Client: The site on this DUF2642 domain-containing protein from Paenibacillaceae mixes nonpolar side chains with acidic and basic ones. How does a nanobody cover the greasy parts without burying charges that have no partner?

The target sequence is: MITDEQLNEYRLSGQKVRVVRDALPENDVRGIIVAWDETHVLVRRPNRNMVKLDRNYLIQSAKDPRPSFEE

The starting nanobody is: QVQLQESGGGLVQAGGSLRLSCAVSGSVSSFFNLGWYRQAPGKQREFVASILRNGRTYYRDSVKGRFTISRDNAKNTVYLQMNSLKPEDTAVYYCNAYSVSGDDEEELSSYWGQGTQVTVSS

In silico complex, binder last:
């Protein structure tokens, strides 16, 4: 699970993240980290909608390569 | 509908203290994050401090050790205690809240106050 320190770095920098929910790239969420708690993160999408996502998802810089899945 | 109202800003000499308050028209314990941002003339709005639902706090490095965010659930109020103020702390300070309603995929809301001016003279 992503650390509070990493989430705060994302919030301070305003950098875009990718939240990988499953093997399908179309289910990714992209945006900026605006808030979190012990179990969830809030991500503001480019269209200004915010979504609440499980904190256990892989959260990475949008610049990083998307992980590969065996399927 | 959530409303936020800041108060407690003013003019203070460097080294002085101010306590900002943010009255929230809802239970402060129900918000995901509560926080303070600030904006100086000609600059972008920047993060100052936040308090998470579980009570954990985060601060911008330049204010760490000088500012303390807190909340009072009984009064539905968030505070920012600002000590050892410096001229570079001069800005309009905004209270901010993120709320949730429903499950993981529901649309979320952010709320902002009108702002309160803090001016620190050298």
């Amino acid at each position: 699970m992503i650390t509070d320190e990493q989430l705060n770095e994302y919030r301070l920098s305003g950098q875009k993240v990718r939240v990988v929910r499953d093997a399908l790239p179309e289910n990714d969420v992209r945006g900026i980290i605006v808030a979190w708690d012990e179990t969830h993160v809030l991500v503001r999408r480019p269209n200004r909608n915010m979504v609440k996502l499980d904190r256990n998802y892989l959260i990475q810089s949008a610049k990083d390569p998307r992980p590969s899945f065996e399927e | 509908q959530v409303q936020l109202q800041e108060s407690g800003g003013g003019l203070v000499q460097a080294g002085g203290s101010l306590r900002l308050s943010c009255a929230v028209s809802g239970s402060v314990s129900s918000f995901f994050n509560l926080g303070w941002y600030r904006q100086a003339p000609g600059k972008q709005r920047e993060f100052v401090a936040s308090i998470l639902r579980n009570g954990r706090t985060y601060y911008r490095d330049s204010v760490k050790g000088r500012f303390t965010i807190s909340r009072d659930n009984a009064k539905n109020t968030v505070y920012l205690q600002m000590n050892s103020l410096k001229p570079e702390d001069t800005a309009v300070y905004y209270c901010n809240a993120y709320s949730v309603s429903g499950d993981d995929e529901e649309e979320l809301s952010s709320y902002w106050g009108q702002g309160t001016q803090v001016t620190v003279s050298s």

Consultant: We can follow that through a series of candidates, each made from the running best and compared with it. All structures and outcomes here are computed, not measured. Numbering is sequential along each chain, with no antibody scheme. The starting nanobody has no reliably predicted position on the target.

Client: Does N33S in CDR1, with S109A in CDR3, give better affinity than the start has?

Consultant: No, predicted affinity is about equal. Neither design settles into a dependable pose, so there are no contacts to compare. The start remains the running best.

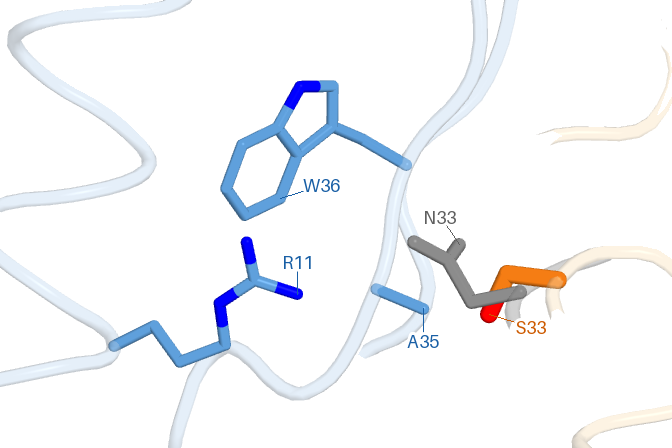
N33S is shown with target R11, A35 and W36, with the old side chain gray, the new one orange and target residues blue. In every panel, a dashed line is a polar contact in that particular model; the text follows the consensus of the predictions, so the two can differ.

Client: What's the effect of F32E in CDR1 and Y58R in CDR2 on binding?

Consultant: Negative, as predicted. Two aromatic side chains become charged, but with both designs placed uncertainly, contacts cannot explain the drop. Neither substitution is kept.

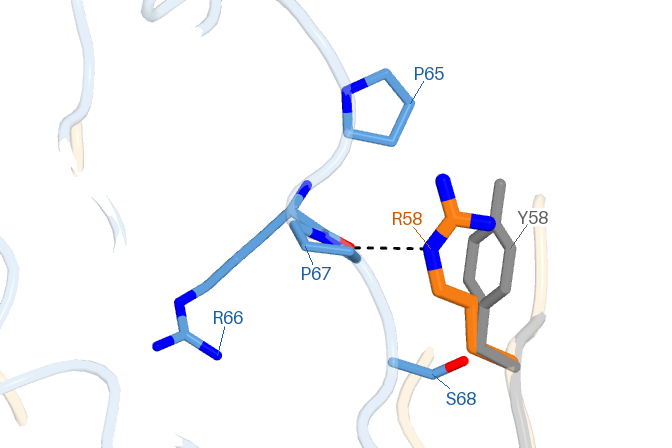
Y58R is shown with target P65, R66, P67 and S68, with the old binder laid onto the new pose.

Client: How do F32L and Y58F affect the thermodynamic favourability of binding?

Consultant: It is predicted to go up, and a well-defined pose appears. Binder L32 rests against target A35, W36, D37 and L42, while binder F58 lies on D4 and N8 of a target helix. Leucine plausibly suits that largely nonpolar patch, though its effect cannot be separated from removing the tyrosine hydroxyl. Both carry forward.

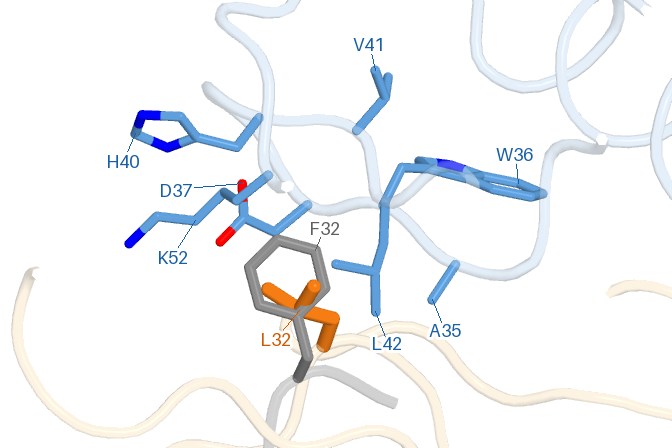
F32L is shown with target residues including A35, W36, D37 and L42.

Client: Do S109A and S110E give better affinity than the running best has?

Consultant: Yes, predicted affinity is better. Binder S110 hydrogen-bonds to target R44, and E110 turns that link into a salt bridge. Binder position 109 only grazes target M50 either way, so the charge pair is the likelier explanation, although it is not tested alone. Both are kept.

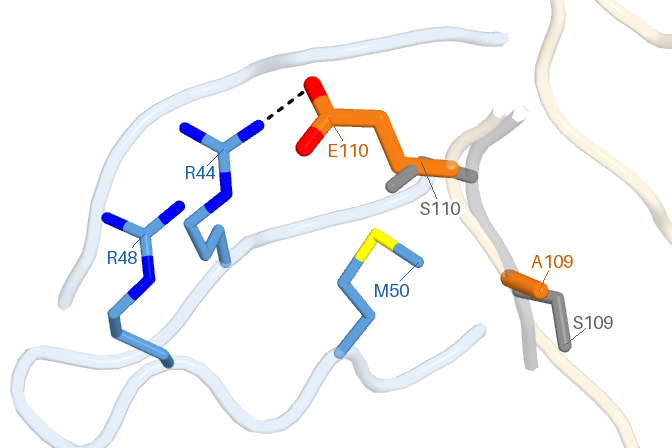
S110E and S109A are shown with target R44, R48 and M50.

Client: What's the effect of N54S in CDR2?

Consultant: Positive, by prediction. Binder N54 lies against target E38, whereas serine hardly reaches it. Less contact does not readily explain a gain; perhaps the smaller residue crowds the carboxylate less. This candidate becomes the running best.

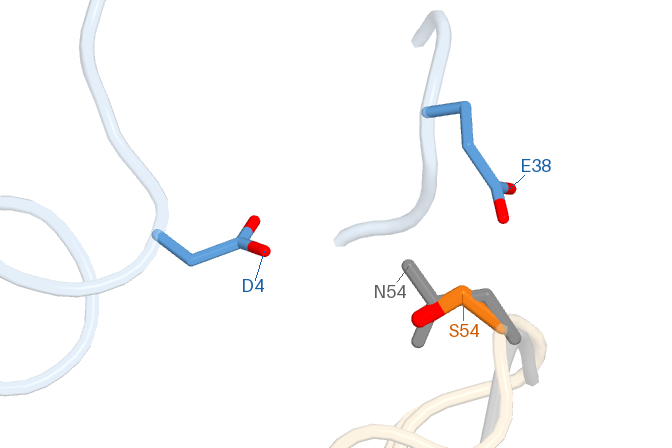
N54S is shown with target D4 and E38.

Client: How does E107G in CDR3 affect the favourability of binding?

Consultant: It is essentially unaffected in the model. Neither glutamate nor glycine keeps a lasting contact with the target, which fits the indifference. The running best retains E107.

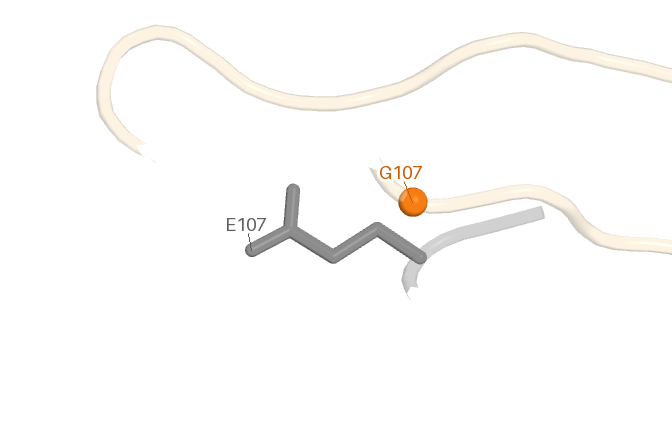
E107G is shown, with no target residue near enough to draw.

Client: Do F31I, N33S, L52T and L108V together give better affinity?

Consultant: Yes, computed affinity is better. Binder position 31 has no stable contact before or after, and V108 covers target L42, M50, V51 and K52 just as leucine does. Binder S33 only brushes target A35, giving up asparagine's packing there and its hydrogen bond to the target W36 backbone. Binder T52 trades leucine's packing on target W36 for light contact with W36 and E38.

Elsewhere, binder S54 gains a hydrogen bond to target E38, binder F58 reaches target W36, and the binder Y59 backbone hydrogen-bonds to target N8. Binder R56 loses its packing on target D4 and its salt bridge with target E5. Smaller side chains may let CDR2 settle differently, but no single substitution can take the credit. All four carry forward.

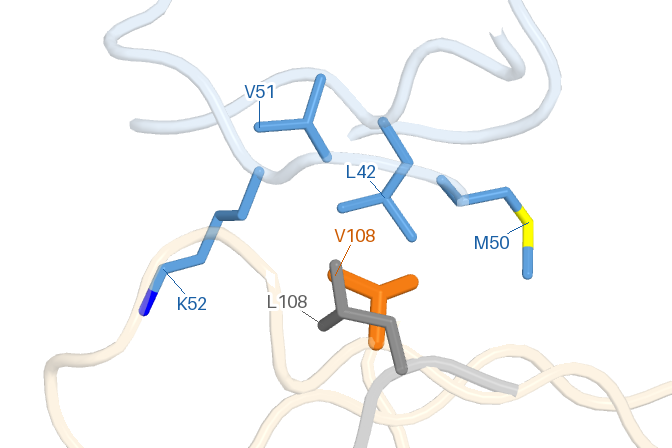
L108V is shown with target L42, M50, V51 and K52.

Client: What do L32D and A109L do to binding?

Consultant: Negative, and strongly so in the prediction. The candidate has no dependable pose. In the running best, binder L32 covers the patch around target A35, W36 and L42, while binder A109 skims target M50. Burying aspartate on that patch, beside target D37, would probably be costly, though the bulkier binder L109 may contribute. Both are dropped.

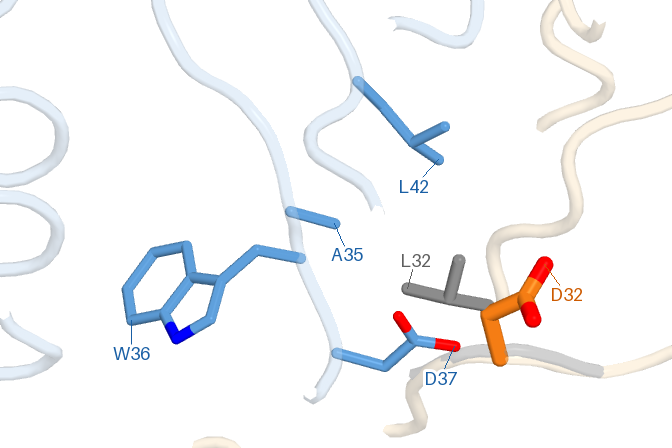
L32D is shown with target A35, W36, D37 and L42, with the candidate laid onto the earlier pose.

Client: How is favourability affected by L32A, S50Y, E105Y and A109V?

Consultant: It is predicted to go down sharply, and the pose becomes uncertain. Besides shortening binder L32 and enlarging the lightly engaged A109, this replaces binder S50, which hydrogen-bonds to target R11. It also replaces binder E105, which forms a salt bridge with target R21, rests on target V51 and shares a backbone hydrogen bond with target K52. Any of these changes could matter, and none is kept.

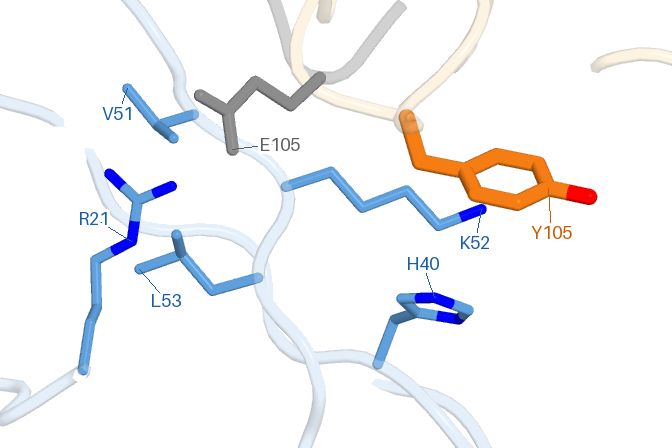
E105Y is shown with target R21, H40, V51, K52 and L53.

Client: Do F58E and V108F give better affinity than the running best has?

Consultant: No, predicted affinity is far poorer. Binder F58 lies on target D4 and W36; glutamate leaves W36 and, despite hydrogen-bonding to target N8, brings a negative charge close to D4. Binder F108 meets the same residues as valine. Binder T52 gains a hydrogen bond to target E38, but binder E105 loses its links to target R21 and K52, and binder E106 its salt bridge with target R45. Charge repulsion and a crowded CDR3 are both plausible causes. The running best stands.

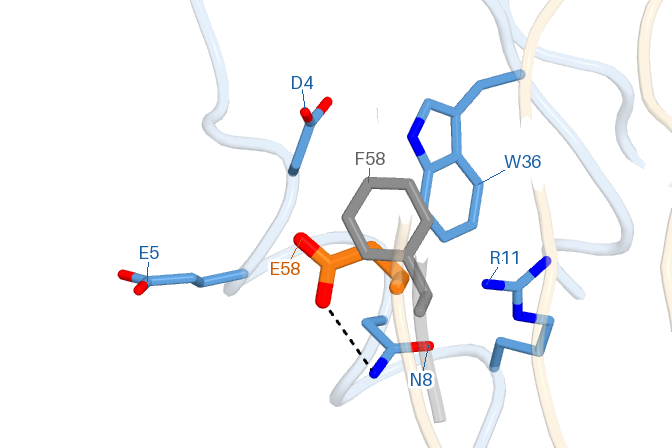
F58E is shown with target D4, E5, N8, R11 and W36.

Client: What's the effect of L32R with G102E?

Consultant: Negative, by a large predicted margin, with no trustworthy pose. Arginine puts a charge where binder L32 meets mostly nonpolar surface. Binder G102 hydrogen-bonds through its backbone to target K52, and glutamate may not allow the same loop shape. Either could be responsible, and neither carries forward.

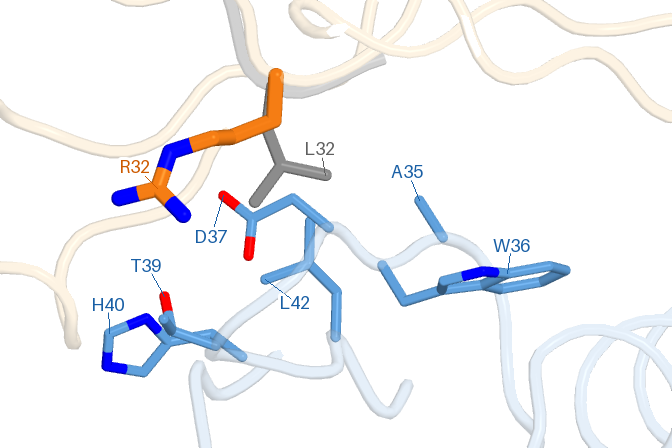
L32R is shown with target residues including A35, W36, D37 and L42, with the candidate laid onto the earlier pose.

Client: What happens to thermodynamic favourability with L32F, F58Y, D104S and A109G?

Consultant: It goes down a long way in the model. Binder F32 keeps leucine's partners and adds target H40, while binder Y58 still lies on target D4 and W36. Binder positions 104 and 109 still only graze target K52 and M50, respectively. These contacts do not explain the loss, though it agrees with the earlier gain from the opposite changes at binder positions 32 and 58. The candidate is set aside.

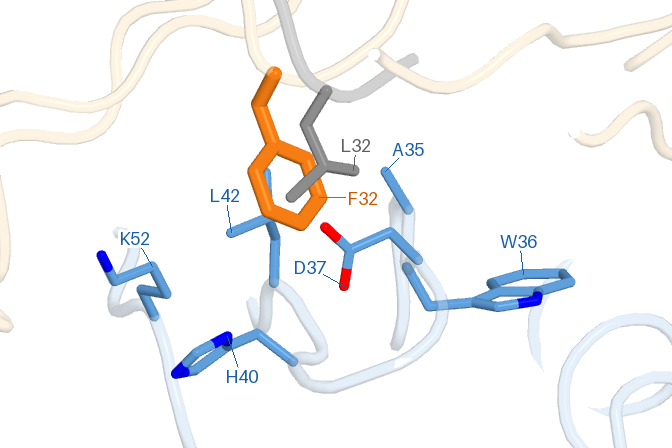
L32F is shown with target A35, W36, D37, H40, L42 and K52.

Client: Does F58L alone give better affinity?

Consultant: No, expected affinity is about equal. Leucine keeps the contacts with target D4 and W36 and adds target N8, while binder T52 gains a hydrogen bond to target E38. An aromatic ring therefore seems unnecessary here. The running best keeps F58.

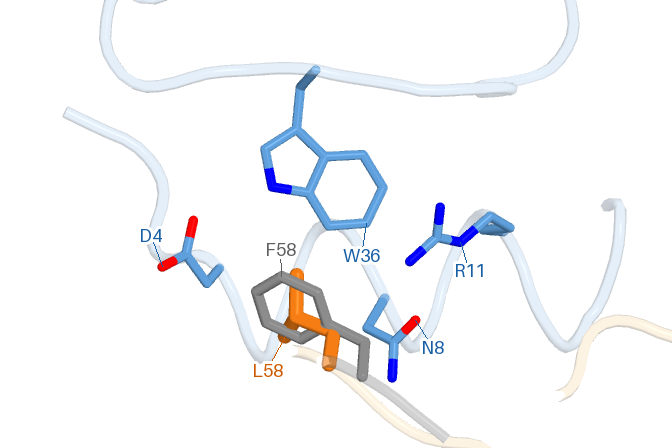
F58L is shown with target D4, N8, R11 and W36.

Client: What's the effect of S54N?

Consultant: Neutral, as modelled. Asparagine preserves serine's hydrogen bond to target E38 and also rests against that residue. Serine's earlier advantage thus seems to depend on its surroundings, which now include binder T52. The binder keeps S54.

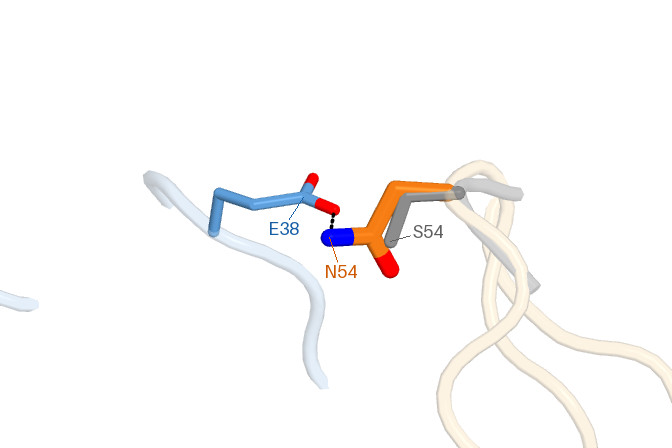
S54N is shown with target E38.

Client: How do T52S, S54P, F58R and E110D affect favourability?

Consultant: It is predicted to fall steeply, leaving no reliable pose. Binder T52 has only light contact with target W36 and E38 to lose. Proline cannot supply serine's hydrogen bond to target E38, arginine replaces a nonpolar ring on target W36, and aspartate has less reach than glutamate toward target R44 and M50. Several of these may add up. None is kept.

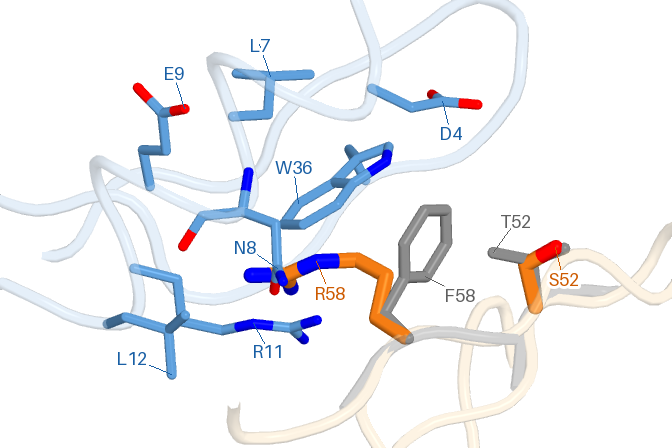
F58R and T52S are shown with target residues including D4, N8, R11 and W36, with the candidate laid onto the earlier pose.

Client: Do D104E and V108M give better affinity than the running best has?

Consultant: No, predicted affinity is poorer. Binder position 104 loses its faint contact with target K52, and binder M108 covers the same residues as valine. As in the candidate containing V108F, binder E105 and E106 lose their polar links to target R21, K52 and R45. A long or bulky residue at 108 may displace the loop, but neither candidate isolates that. The running best is unchanged.

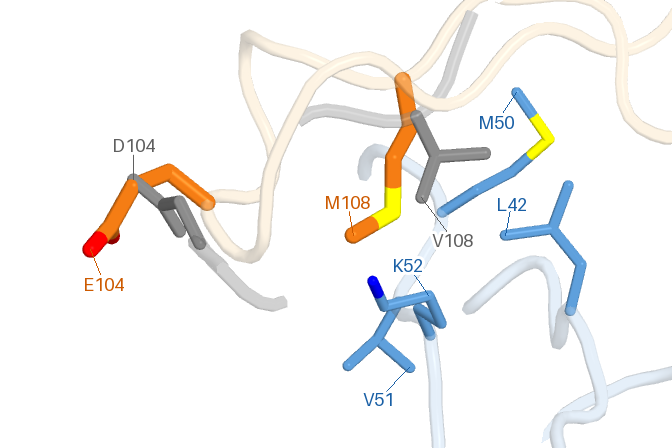
V108M and D104E are shown with target L42, M50, V51 and K52.

Client: What's the effect of F58I with Y98W in CDR3?

Consultant: Negative, and the computed loss is large. Binder I58 keeps target D4 and W36 and adds N8, while binder W98 covers target V34, A35, L42 and M50 as tyrosine does. Binder T52 gains a hydrogen bond to target E38, but binder Y59 loses its bond to target N8, and binder E105 its links to target R21 and K52. Since leucine is tolerated at 58, the larger tryptophan is a reasonable suspect, though isoleucine's different branching could also matter. Both are dropped.

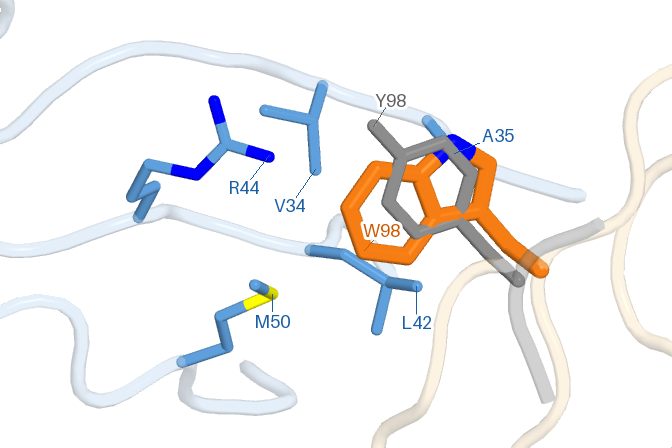
Y98W is shown with target V34, A35, L42, R44 and M50.

Client: How is the favourability of binding affected by L32H, R56I, F58G and Y59F?

Consultant: It goes down greatly in the prediction, and the pose shifts. Binder H32 keeps leucine's partners, and binder F59 keeps the backbone bond to target N8. Binder I56 exchanges arginine's salt bridge with target D4 for contact with target D37 and E38. Binder G58 gives up the ring's packing on target D4 and W36 and merely brushes target N8 and R11. Binder E105 and E106 also lose their polar links, which suggests the disturbance spreads to CDR3. None of these substitutions is kept.

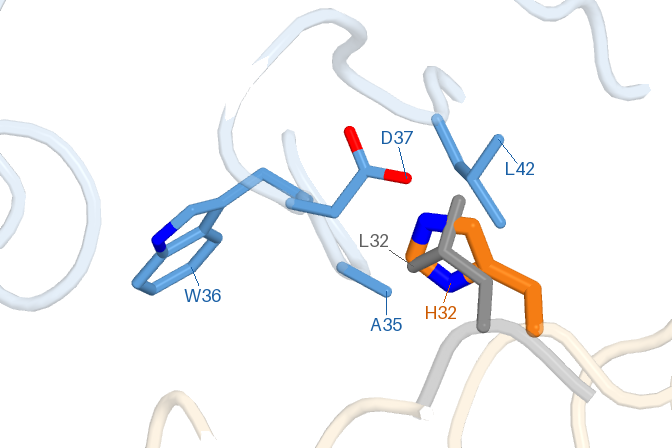
L32H is shown with target A35, W36, D37 and L42.

Client: Which design comes out best overall?

Consultant: The one carrying F31I, F32L, N33S, L52T, N54S, Y58F, L108V, S109A and S110E. It is predicted to bind far better than the start, with a confidently modelled interface.

Its sequence is: QVQLQESGGGLVQAGGSLRLSCAVSGSVSSILSLGWYRQAPGKQREFVASITRSGRTFYRDSVKGRFTISRDNAKNTVYLQMNSLKPEDTAVYYCNAYSVSGDDEEEVAEYWGQGTQVTVSS

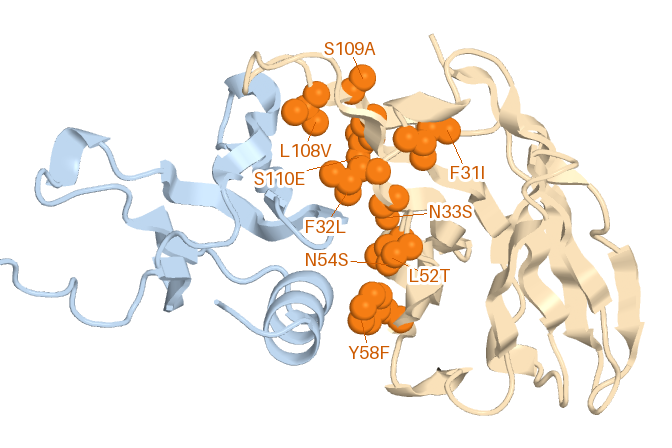
The whole final complex is shown with the target pale blue, the binder pale orange and side chains that differ from the start as orange spheres.

Client: So what does this target want from a binder?

Consultant: The predictions favor a closely fitted nonpolar core with polar partners around it. Binder L32, Y98, V100 and V108 cover the target's strand surface around A35, W36, L42, M50 and K52. Leucine is the favored residue at binder position 32, tyrosine at 98 and compact valine at 108. At binder position 58, phenylalanine or leucine serves against target D4 and W36, while framework F47 of the binder rests on target R11 and L12.

Around that core, they favor binder glutamates at 105, 106 and 110, paired with target R21, R45 and R44, respectively, and binder R56 opposite target D4. Binder S50 hydrogen-bonds to target R11, and serine or asparagine at binder position 54 to target E38. The binder's backbone adds bonds from Y59 to target N8, and from G102 and E105 to target K52.

The predictions disfavor candidates with a charge at binder position 32 or 58, a ring or a very small residue at 32, glycine at 58, or extra bulk at 98 or 108. Those warnings come from combined substitutions, so they remain inferences. What the models favor is covering the nonpolar surface with side chains that leave the surrounding salt bridges and backbone hydrogen bonds intact.